The starting design was an antibody Fv modelled against a HAD family hydrolase from Actinomycetota, possibly a single domain of that protein. All structures and effects on binding described here were predicted, not measured, and may be mistaken.

Target sequence: MRERWFGATGRRVPEIAVEGELDVEGALVLDDVSDATGLHVAHQHGTPVVVRASSPDDVKAALARPEVSTVLVPPERRDLLDLDLRELTYGTDRAAG

Starting design: VH: EVQLVQSGAEVKKPGASVKVSCKASGYPFTHPMMHWVRQAPGQGLEWIGGILPKDGETFYRRKFQGRVTMTADTSTSTVYMELSSLRSEDTAVYYCARNGGNVGGLAYWGQGTLVTVSS VL: DVQVTQSPSSLSASVGDRVTITCRSSESVDDEDGYKALSWYLHKPGKAPQLLIYEASYRQSGVPDRFSGSGSGTDFTLTISSLQPEDFATYYCQQVKDNIRTFGQGTKVEIK

A model of the two together, with the target as the first chain:
């Protein structure tokens, strides 16, 4: 599984994890990526950003954001751990915070 | 805004220790790693080590293992680097620096602390 | 330990010149996911280093777009498309592996 930095902590986390199976203490946990300003502020502060998603499209939309460290999927959607992410790259909008 | 303010210049004799501080403000102190980098006169930049303030986990360059200790005080938002058994080769400007967002780049730097080791 | 070597060690250039600096790592910077933990810094005497490029190719906020980075594997390049008077400085690349950071030895860019 591909990994991302967990905010500015120097730790790496998988891009997708099952809710309850990854320790995300201290992260900003969101249900979508619609608040671009909030994402930018969290990124600037070094705060890990975690997004809940339950469909392939929502997982990919979240991981298209450079601020997002990981996506949490519900236990009944463990199949999403096998999602093909090879077409995703870190976005060009990963501004320094 | 993110700010890193370091302690003042130090003059030490060979064999002594020095402890440099870096006070952070403008962000949640415990989340980002803090790093120490030095530059001796006429030399390049040299990474010494880093610390994660949340739990005190440290990572040191092998060269400094055994001589360097990094600590963090979350109540004052301050990171310390102590270097022992000083030699003239340790004369340098010492910087603290913090990671940027989700990347490994050191986006924020302190002003630097000159440490002079003279016989 | 990872070894990181820059070339050239120094160069002389005029305002308006295109400048290219290379960085080579003894181990691949790319992980199996294509993530590139390589950054570039500018450093002037008496000042703190300044981050220019992170993750090989992304420009830090506030850095002019004449600075660009590229590369993969072990070979990376910083390019200054049109050198300005304020760009005379020493440039460093840095690789990260297992939270250990290694700077290159630096490239001094001097006015001709």
């Amino acid at each position: 599984m591909r990994e991302r930095w967990f905010g500015a902590t120097g730790r790496r986390v998988p891009e997708i994890a099952v809710e309850g199976e990854l320790d995300v203490e201290g992260a900003l946990v969101l249900d979508d990526v619609s608040d671009a300003t909030g994402l930018h502020v969290a990124h600037q502060h070094g705060t890990p950003v975690v997004v809940r998603a339950s469909s392939p499209d929502d997982v990919k939309a979240a991981l298209a954001r450079p601020e997002v460290s990981t996506v949490l999927v519900p236990p009944e959607r463990r199949d999403l751990l096998d999602l093909d992410l090879r077409e995703l790259t870190y976005g060009t909008d990963r501004a320094a915070g | 805004e993110v700010q890193l303010v370091q302690s003042g210049a130090e003059v030490k004799k060979p064999g002594a220790s020095v402890k440099v501080s870096c006070k952070a403000s403008g962000y949640p102190f415990t989340h980002p790693m803090m790093h120490w980098v030095r530059q001796a006169p006429g030399q390049g930049l040299e990474w010494i080590g880093g610390i994660l303030p949340k739990d005190g986990e440290t990572f040191y360059r092998r060269k400094f293992q055994g001589r360097v200790t990094m600590t963090a005080d979350t109540s004052t938002s301050t990171v310390y680097m102590e270097l022992s058994s000083l030699r003239s080769e340790d004369t340098a400007v010492y910087y603290c620096a913090r990671n940027g967002g989700n990347v490994g780049g050191l986006a924020y730097w302190g002003q630097g602390t000159l440490v002079t080791v003279s016989s | 330990d990872v070894q990181v070597t820059q070339s050239p060690s120094s160069l002389s250039a005029s305002v308006g010149d295109r400048v290219t600096i290379t960085c080579r790592s003894s181990e691949s910077v790319d992980d199996e996911d294509g993530y590139k933990a390589l950054s570039w810094y500018l450093h002037k005497p008496g000042k703190a280093p300044q981050l220019l490029i992170y993750e090989a190719s992304y420009r830090q906020s506030g850095v002019p777009d004449r600075f660009s980075g590229s590369g993969s594997g072990t070979d990376f390049t910083l390019t200054i498309s049109s050198l300005q008077p304020e760009d005379f400085a020493t440039y460093y690349c840095q690789q990260v592996k297992d939270n250990i950071r290694t700077f290159g030895q630096g490239t001094k860019v001097e006015i001709k």

Residues are numbered sequentially along each chain, not by an antibody scheme. Binder residues carry the prefix VH or VL, and all others belong to the target.

The VH loops gathered around the target loop containing A8. VH M33 and VH G101 made backbone-to-backbone hydrogen bonds with A8, while VH P32 and VH N99 packed against it. Nearby, VH Y27, VH P28, VH R98 and VH N102 met the helical stretch H43 to H45. On the light chain, VL Y35 lay against the strand residue W5, and VL D31 and VL E55 formed salt bridges with R12 and R94, respectively.

The first design combined VH M33F with VH G100A. The methionine, in CDR-H1, had bonded to the A8 backbone and rested on T9 and G10, while the CDR-H3 glycine only grazed A8. The pair was predicted to impair binding relative to the start. No reliable pose emerged. A rigid ring may have fitted the loop less well than flexible methionine, but the two substitutions were not separated.

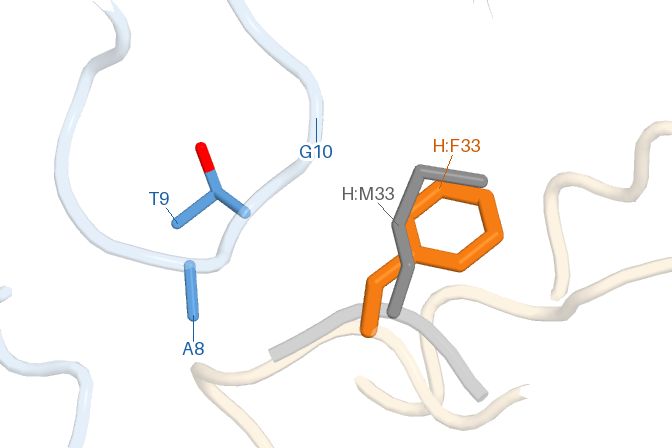
VH M33F beside target A8, T9 and G10, with the old side chain in gray, the new one in orange and target residues in blue. Throughout, dashed lines are the polar contacts of just the one model drawn; the description keeps to bonds found in a majority of the models.

VH Y27N replaced the CDR-H1 tyrosine that lay against H45. This design was a poorer predicted binder than the start. Its placement was uncertain, but a small amide probably could not supply the broad surface that an aromatic ring offers a histidine.

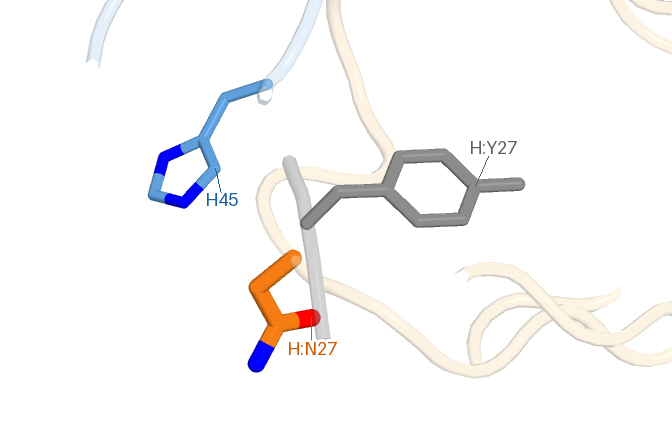
VH Y27N with target H45.

In CDR-H3, VH N99Y changed an asparagine that touched A8 and hydrogen-bonded to its backbone. The substitution was predicted to be harmless but no help, and it was not kept. The tyrosine reached W5 as well as A8 and gave up the hydrogen bond. Elsewhere, VH N102 gained a bond to H43 and VL N99 lost its bond to G10, so gains and losses may have cancelled.

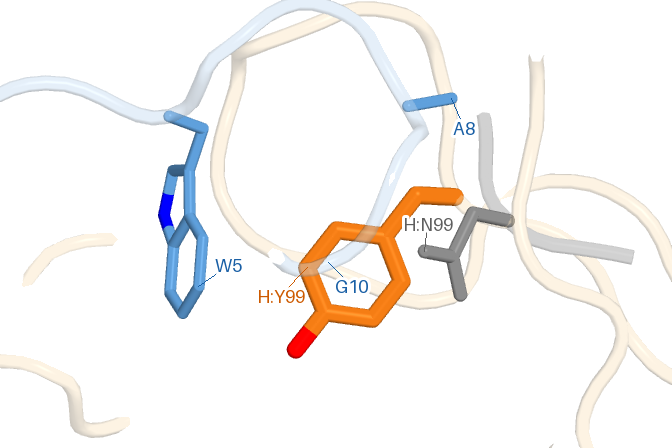
VH N99Y with target W5, A8 and G10.

The next design paired VH N102L with VL Y35D. The CDR-H3 asparagine had touched H43 and bonded to the P66 backbone, and the CDR-L1 tyrosine had both packed against W5 and hydrogen-bonded to it. The modelled interface deteriorated from the start, leaving no dependable pose. Leucine has no side-chain hydrogen-bonding group and aspartate has no ring to lay against tryptophan, so either could have been responsible.

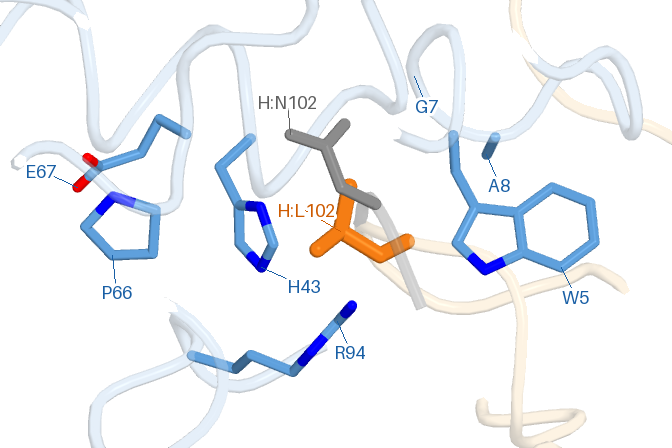
VH N102L among target W5, G7, A8, H43, P66, E67 and R94.

VH P32F and VH L52Q altered the CDR-H1 proline resting on A8 and the CDR-H2 leucine contacting T9 and R11. Together they were predicted to be harmful, and the start remained the best design so far. New contacts could not be assigned with confidence. Crowding by phenylalanine and the loss of leucine's nonpolar packing were both plausible causes.

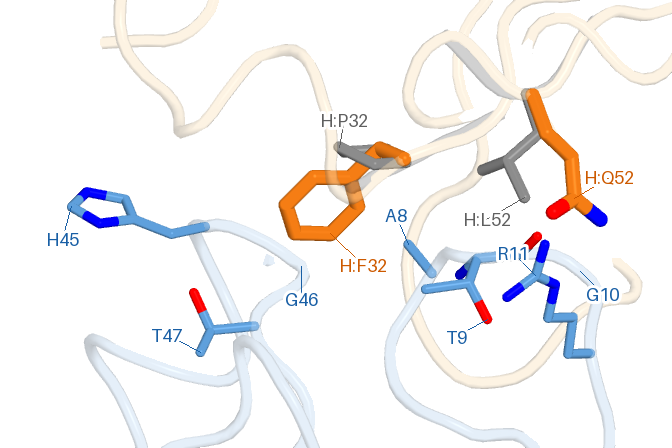
VH P32F and VH L52Q laid onto the starting pose, near target A8 to R11 and H45 to T47.

VH G101L came with VL E55Q, changing the CDR-H3 glycine bonded to the A8 backbone and the CDR-L2 glutamate paired with R94. The result was a poorer predicted binder than the start, with no settled position on the target. A side chain in place of glycine may have kept the backbones apart, and neutral glutamine could not form a salt bridge.

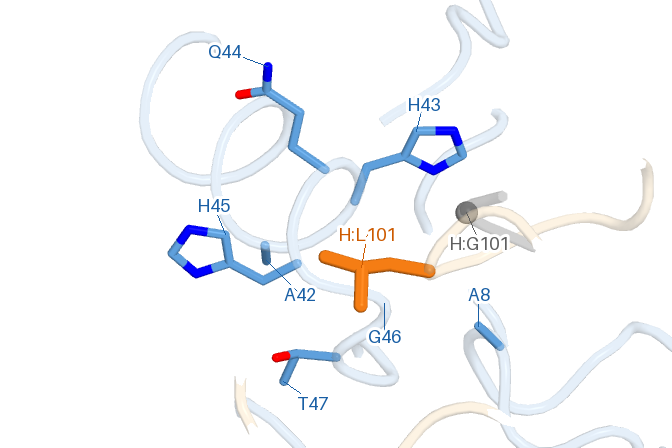
VH G101L laid onto the starting pose, with target A8 and A42 to T47.

Another design carried VH D55W and VH N102Q. The CDR-H2 aspartate had formed a salt bridge with R11, and the asparagine had spanned H43 and P66. These substitutions were predicted to impair binding and were dropped. The pose was too uncertain to interpret, though tryptophan removed a complementary charge and the longer glutamine may have misplaced its amide.

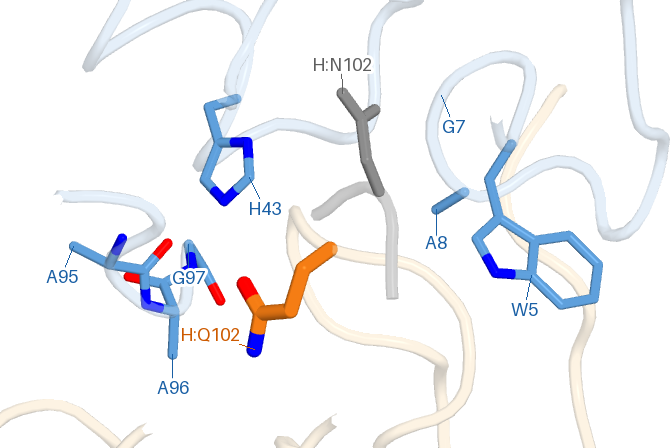
VH N102Q overlaid on the starting pose, with target W5, G7, A8, H43 and A95 to G97.

VH L52V shortened the leucine lying on T9 and R11, and VH G101D put a charged side chain on the glycine bonded to A8. Compared with the start, the modelled interface deteriorated sharply. No trustworthy pose was found. Burying a carboxylate where two backbones meet would probably be costly, although the valine may have contributed too.

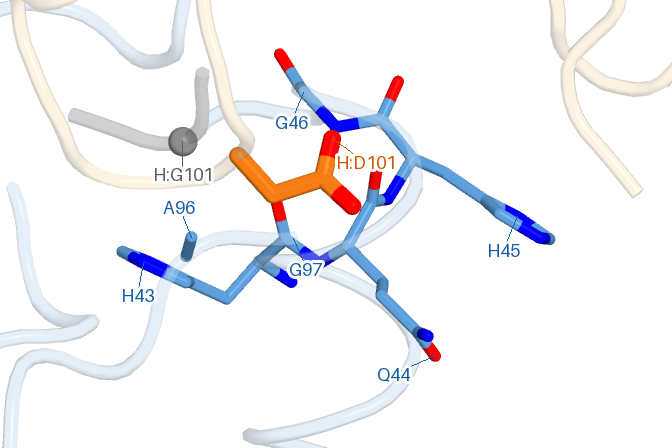
VH G101D overlaid on the starting pose, with target H43 to G46, A96 and G97.

VH G26L and VL E55Y replaced a CDR-H1 glycine that brushed H45 and the glutamate that paired with R94. The combination was predicted to be harmful relative to the start, and its contacts were unresolved. The loss of the salt bridge or of glycine's backbone freedom could have accounted for this.

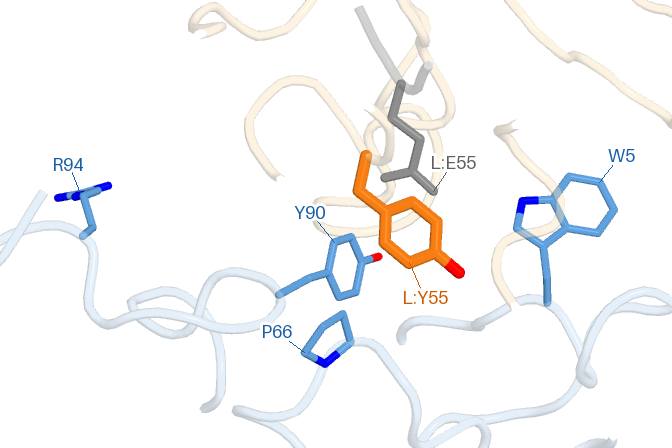
VL E55Y with target W5, P66, Y90 and R94.

VH P32E was combined with VH N102I, at the proline against A8 and the asparagine against H43 and P66. This was a far poorer predicted binder than the start and could not be placed reliably. A charge beside the methyl group of A8 may have been unfavorable, and isoleucine could not reproduce the side-chain bond to P66.

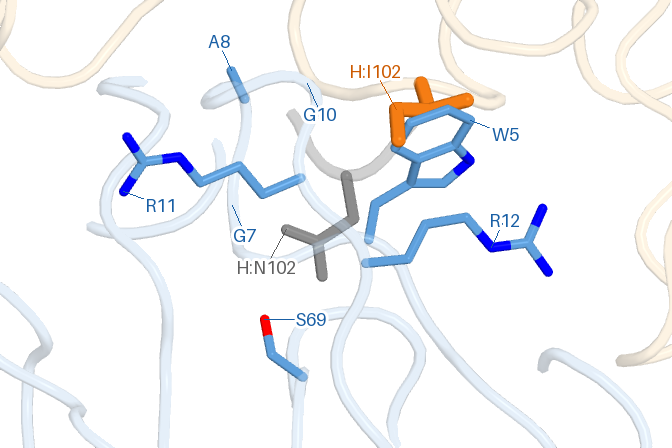
VH N102I laid onto the starting pose, with target W5, G7, A8, G10 to R12 and S69.

VH M33W, made alone, changed the methionine that bonded to the A8 backbone and covered T9 and G10. The modelled interface deteriorated relative to the start, with no clear pose. Taken with the phenylalanine design, this suggested that bulky aromatic rings fit poorly where the binder backbone approaches the target so closely.

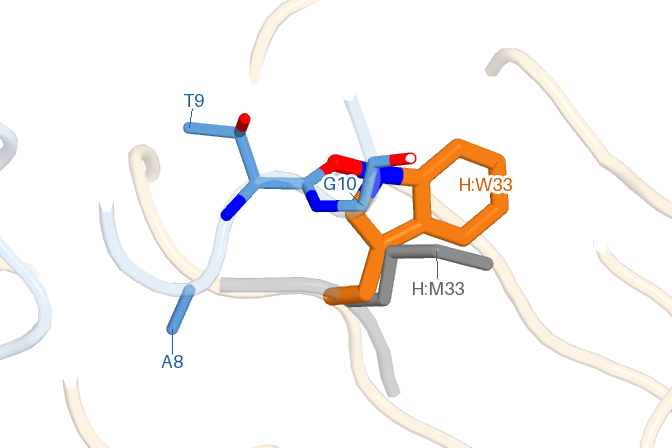
VH M33W with target A8, T9 and G10.

VH G26T was paired with VH P32E, changing the glycine at the edge of H45 and the proline on A8. The two were predicted to impair binding, so the start was still the best design so far. The model gave no firm contacts. Both designs containing VH P32E had fared poorly, consistent with a site unsuited to charge, but neither tested it alone.

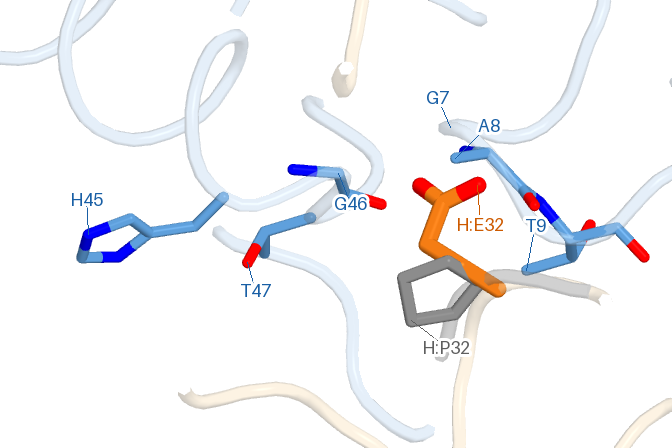
VH P32E laid onto the starting pose, between target G7 to T9 and H45 to T47.

VH G100E gave a long, acidic side chain to the CDR-H3 glycine that had only grazed A8. It was predicted to be very helpful, and this became the best design so far. The glutamate packed against H43 and Q44. Beside it, VH G101 gained a backbone-to-backbone bond with H43 and VH R98 reached H45, while VH N99 lost its bond to A8 and VH L52 drew away from R11. The glutamate probably bridged a gap to the polar helix surface and settled the loop against it. The alanine tried earlier, alongside VH M33F, would have lacked that reach.

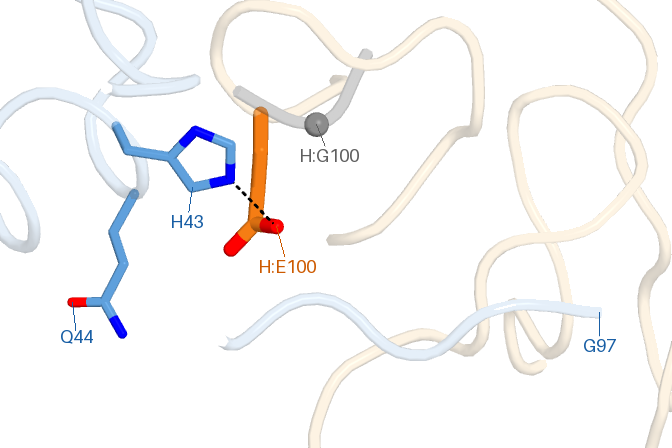
VH G100E with target H43, Q44 and G97.

With VH G100E retained, the next design added VH P32V and VL A37E. The proline by then made only glancing contact with A8, H45 and G46, and the CDR-L1 alanine had no steady partner. The modelled interface improved, and both substitutions were carried forward. The valine packed against A8 and G46, and the glutamate lay against W5 and hydrogen-bonded to it. VH N102 also gained a bond to the V68 backbone and VL Y35 engaged R2, although VH H31 let go of T47. A compact nonpolar side chain may have suited the space by A8 better than phenylalanine or glutamate, and a carboxylate can accept a bond from the tryptophan ring NH. Neither substitution could be credited alone.

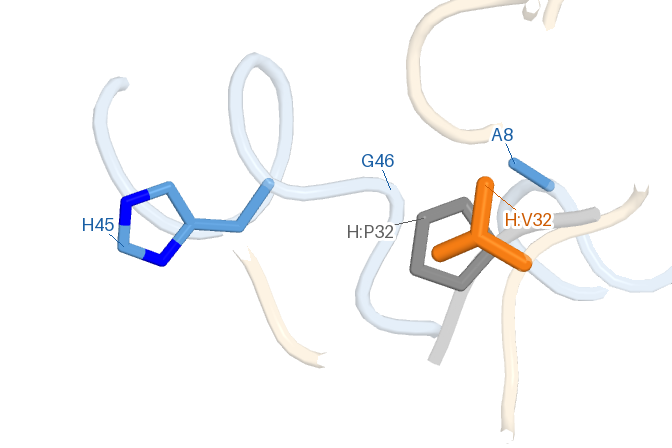
VH P32V with target A8, H45 and G46.

On that background, VH N99M replaced an asparagine whose remaining contact was packing against A8. The result was a better predicted binder and became the best design so far. Methionine touched both W5 and A8, VH G101 bonded to the A8 backbone as it had at the start, and VH N102 met G7, at the cost of some hydrogen bonding to H43. Tyrosine had also reached W5 and A8 without benefit, so those contacts alone did not explain the gain. Methionine's flexibility may have given a better fit, or the intervening substitutions may have changed the site.

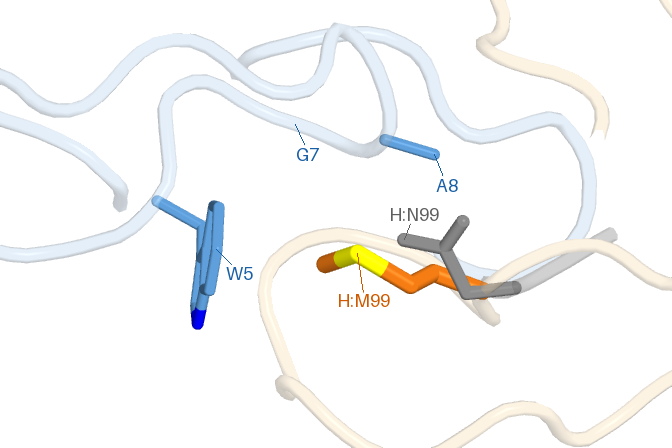
VH N99M with target W5, G7 and A8.

VL Y54R was made in the design carrying VH N99M, at a framework tyrosine that hydrogen-bonded to R94. Predicted binding was about the same, and the substitution was not kept. The arginine lost that bond and only skimmed Y90, which suggested that the bond contributed little.

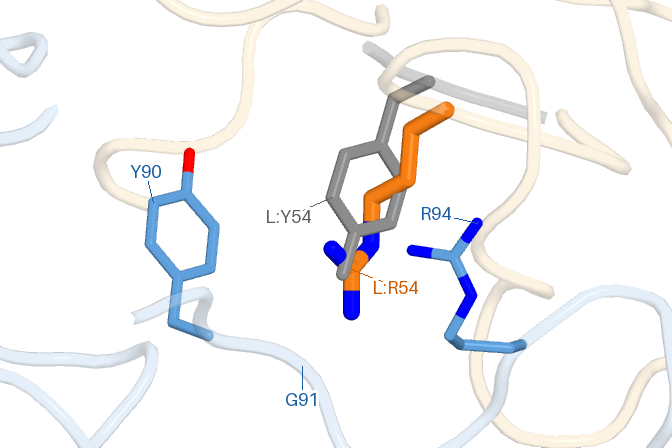
VL Y54R with target Y90, G91 and R94.

In CDR-L2, VL Y58N replaced a tyrosine resting on Y90. It was predicted to be harmless, with no gain over the best design so far, and the tyrosine stayed. The asparagine touched G91 instead, so this part of the target seemed to accept either side chain.

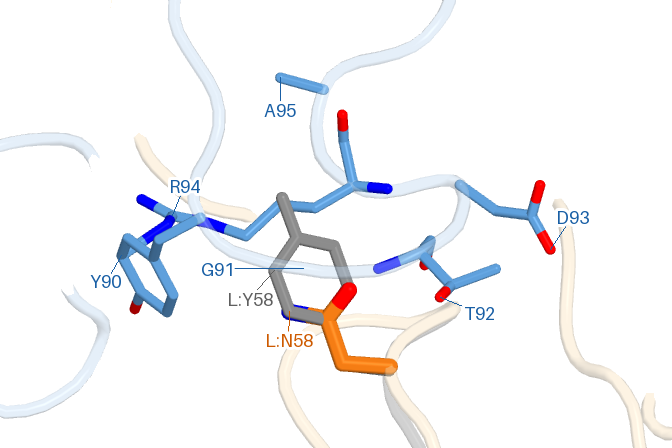
VL Y58N beside target Y90 to A95.

VL D33G removed the side chain of a CDR-L1 aspartate in marginal contact with R2. The modelled interface neither improved nor deteriorated appreciably, and the best design so far stood. Glycine had the same faint contact with R2, so the aspartate had probably added little despite its opposite charge.

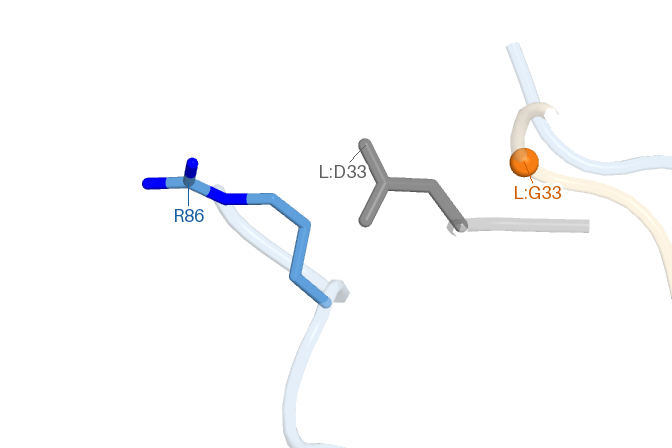
VL D33G with target R86.

The best design overall carried VH P32V, VH N99M, VH G100E and VL A37E. It was a far better predicted binder than the start, and its interface was modelled with confidence.

Final design: VH: EVQLVQSGAEVKKPGASVKVSCKASGYPFTHVMMHWVRQAPGQGLEWIGGILPKDGETFYRRKFQGRVTMTADTSTSTVYMELSSLRSEDTAVYYCARMEGNVGGLAYWGQGTLVTVSS VL: DVQVTQSPSSLSASVGDRVTITCRSSESVDDEDGYKELSWYLHKPGKAPQLLIYEASYRQSGVPDRFSGSGSGTDFTLTISSLQPEDFATYYCQQVKDNIRTFGQGTKVEIK

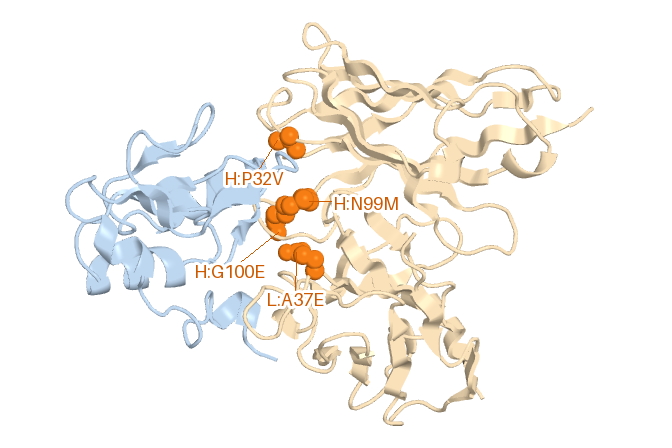
The whole final complex, with the target in pale blue, the binder in pale orange and the side chains that differ from the start as orange spheres.

Overall, the predictions favored a binder whose CDR-H3 joined W5, the A8 loop and the helix at H43. The clearest gains came from a long, polar glutamate at VH 100 against the helix and a flexible, nonpolar methionine at VH 99 against W5 and A8. A compact valine at VH 32 and a hydrogen-bonding glutamate at VL 37 were favored as a pair. Around them, the models supported keeping an aromatic ring at VH 27 against H45 and methionine at VH 33 along the A8 loop. On the weaker evidence of paired substitutions, they also supported glycine at VH 101 for close backbone bonding, asparagine at VH 102 for the backbones of P66 and V68, and retaining VH L52, VL Y35 and VL E55.

The predictions argued against large aromatics at VH 33 and, less certainly, against bulk or negative charge at VH 32 and added side chains at VH 101. The substitutions tried at VL 33, VL 54 and VL 58 made little predicted difference, so those positions appeared to offer the most freedom.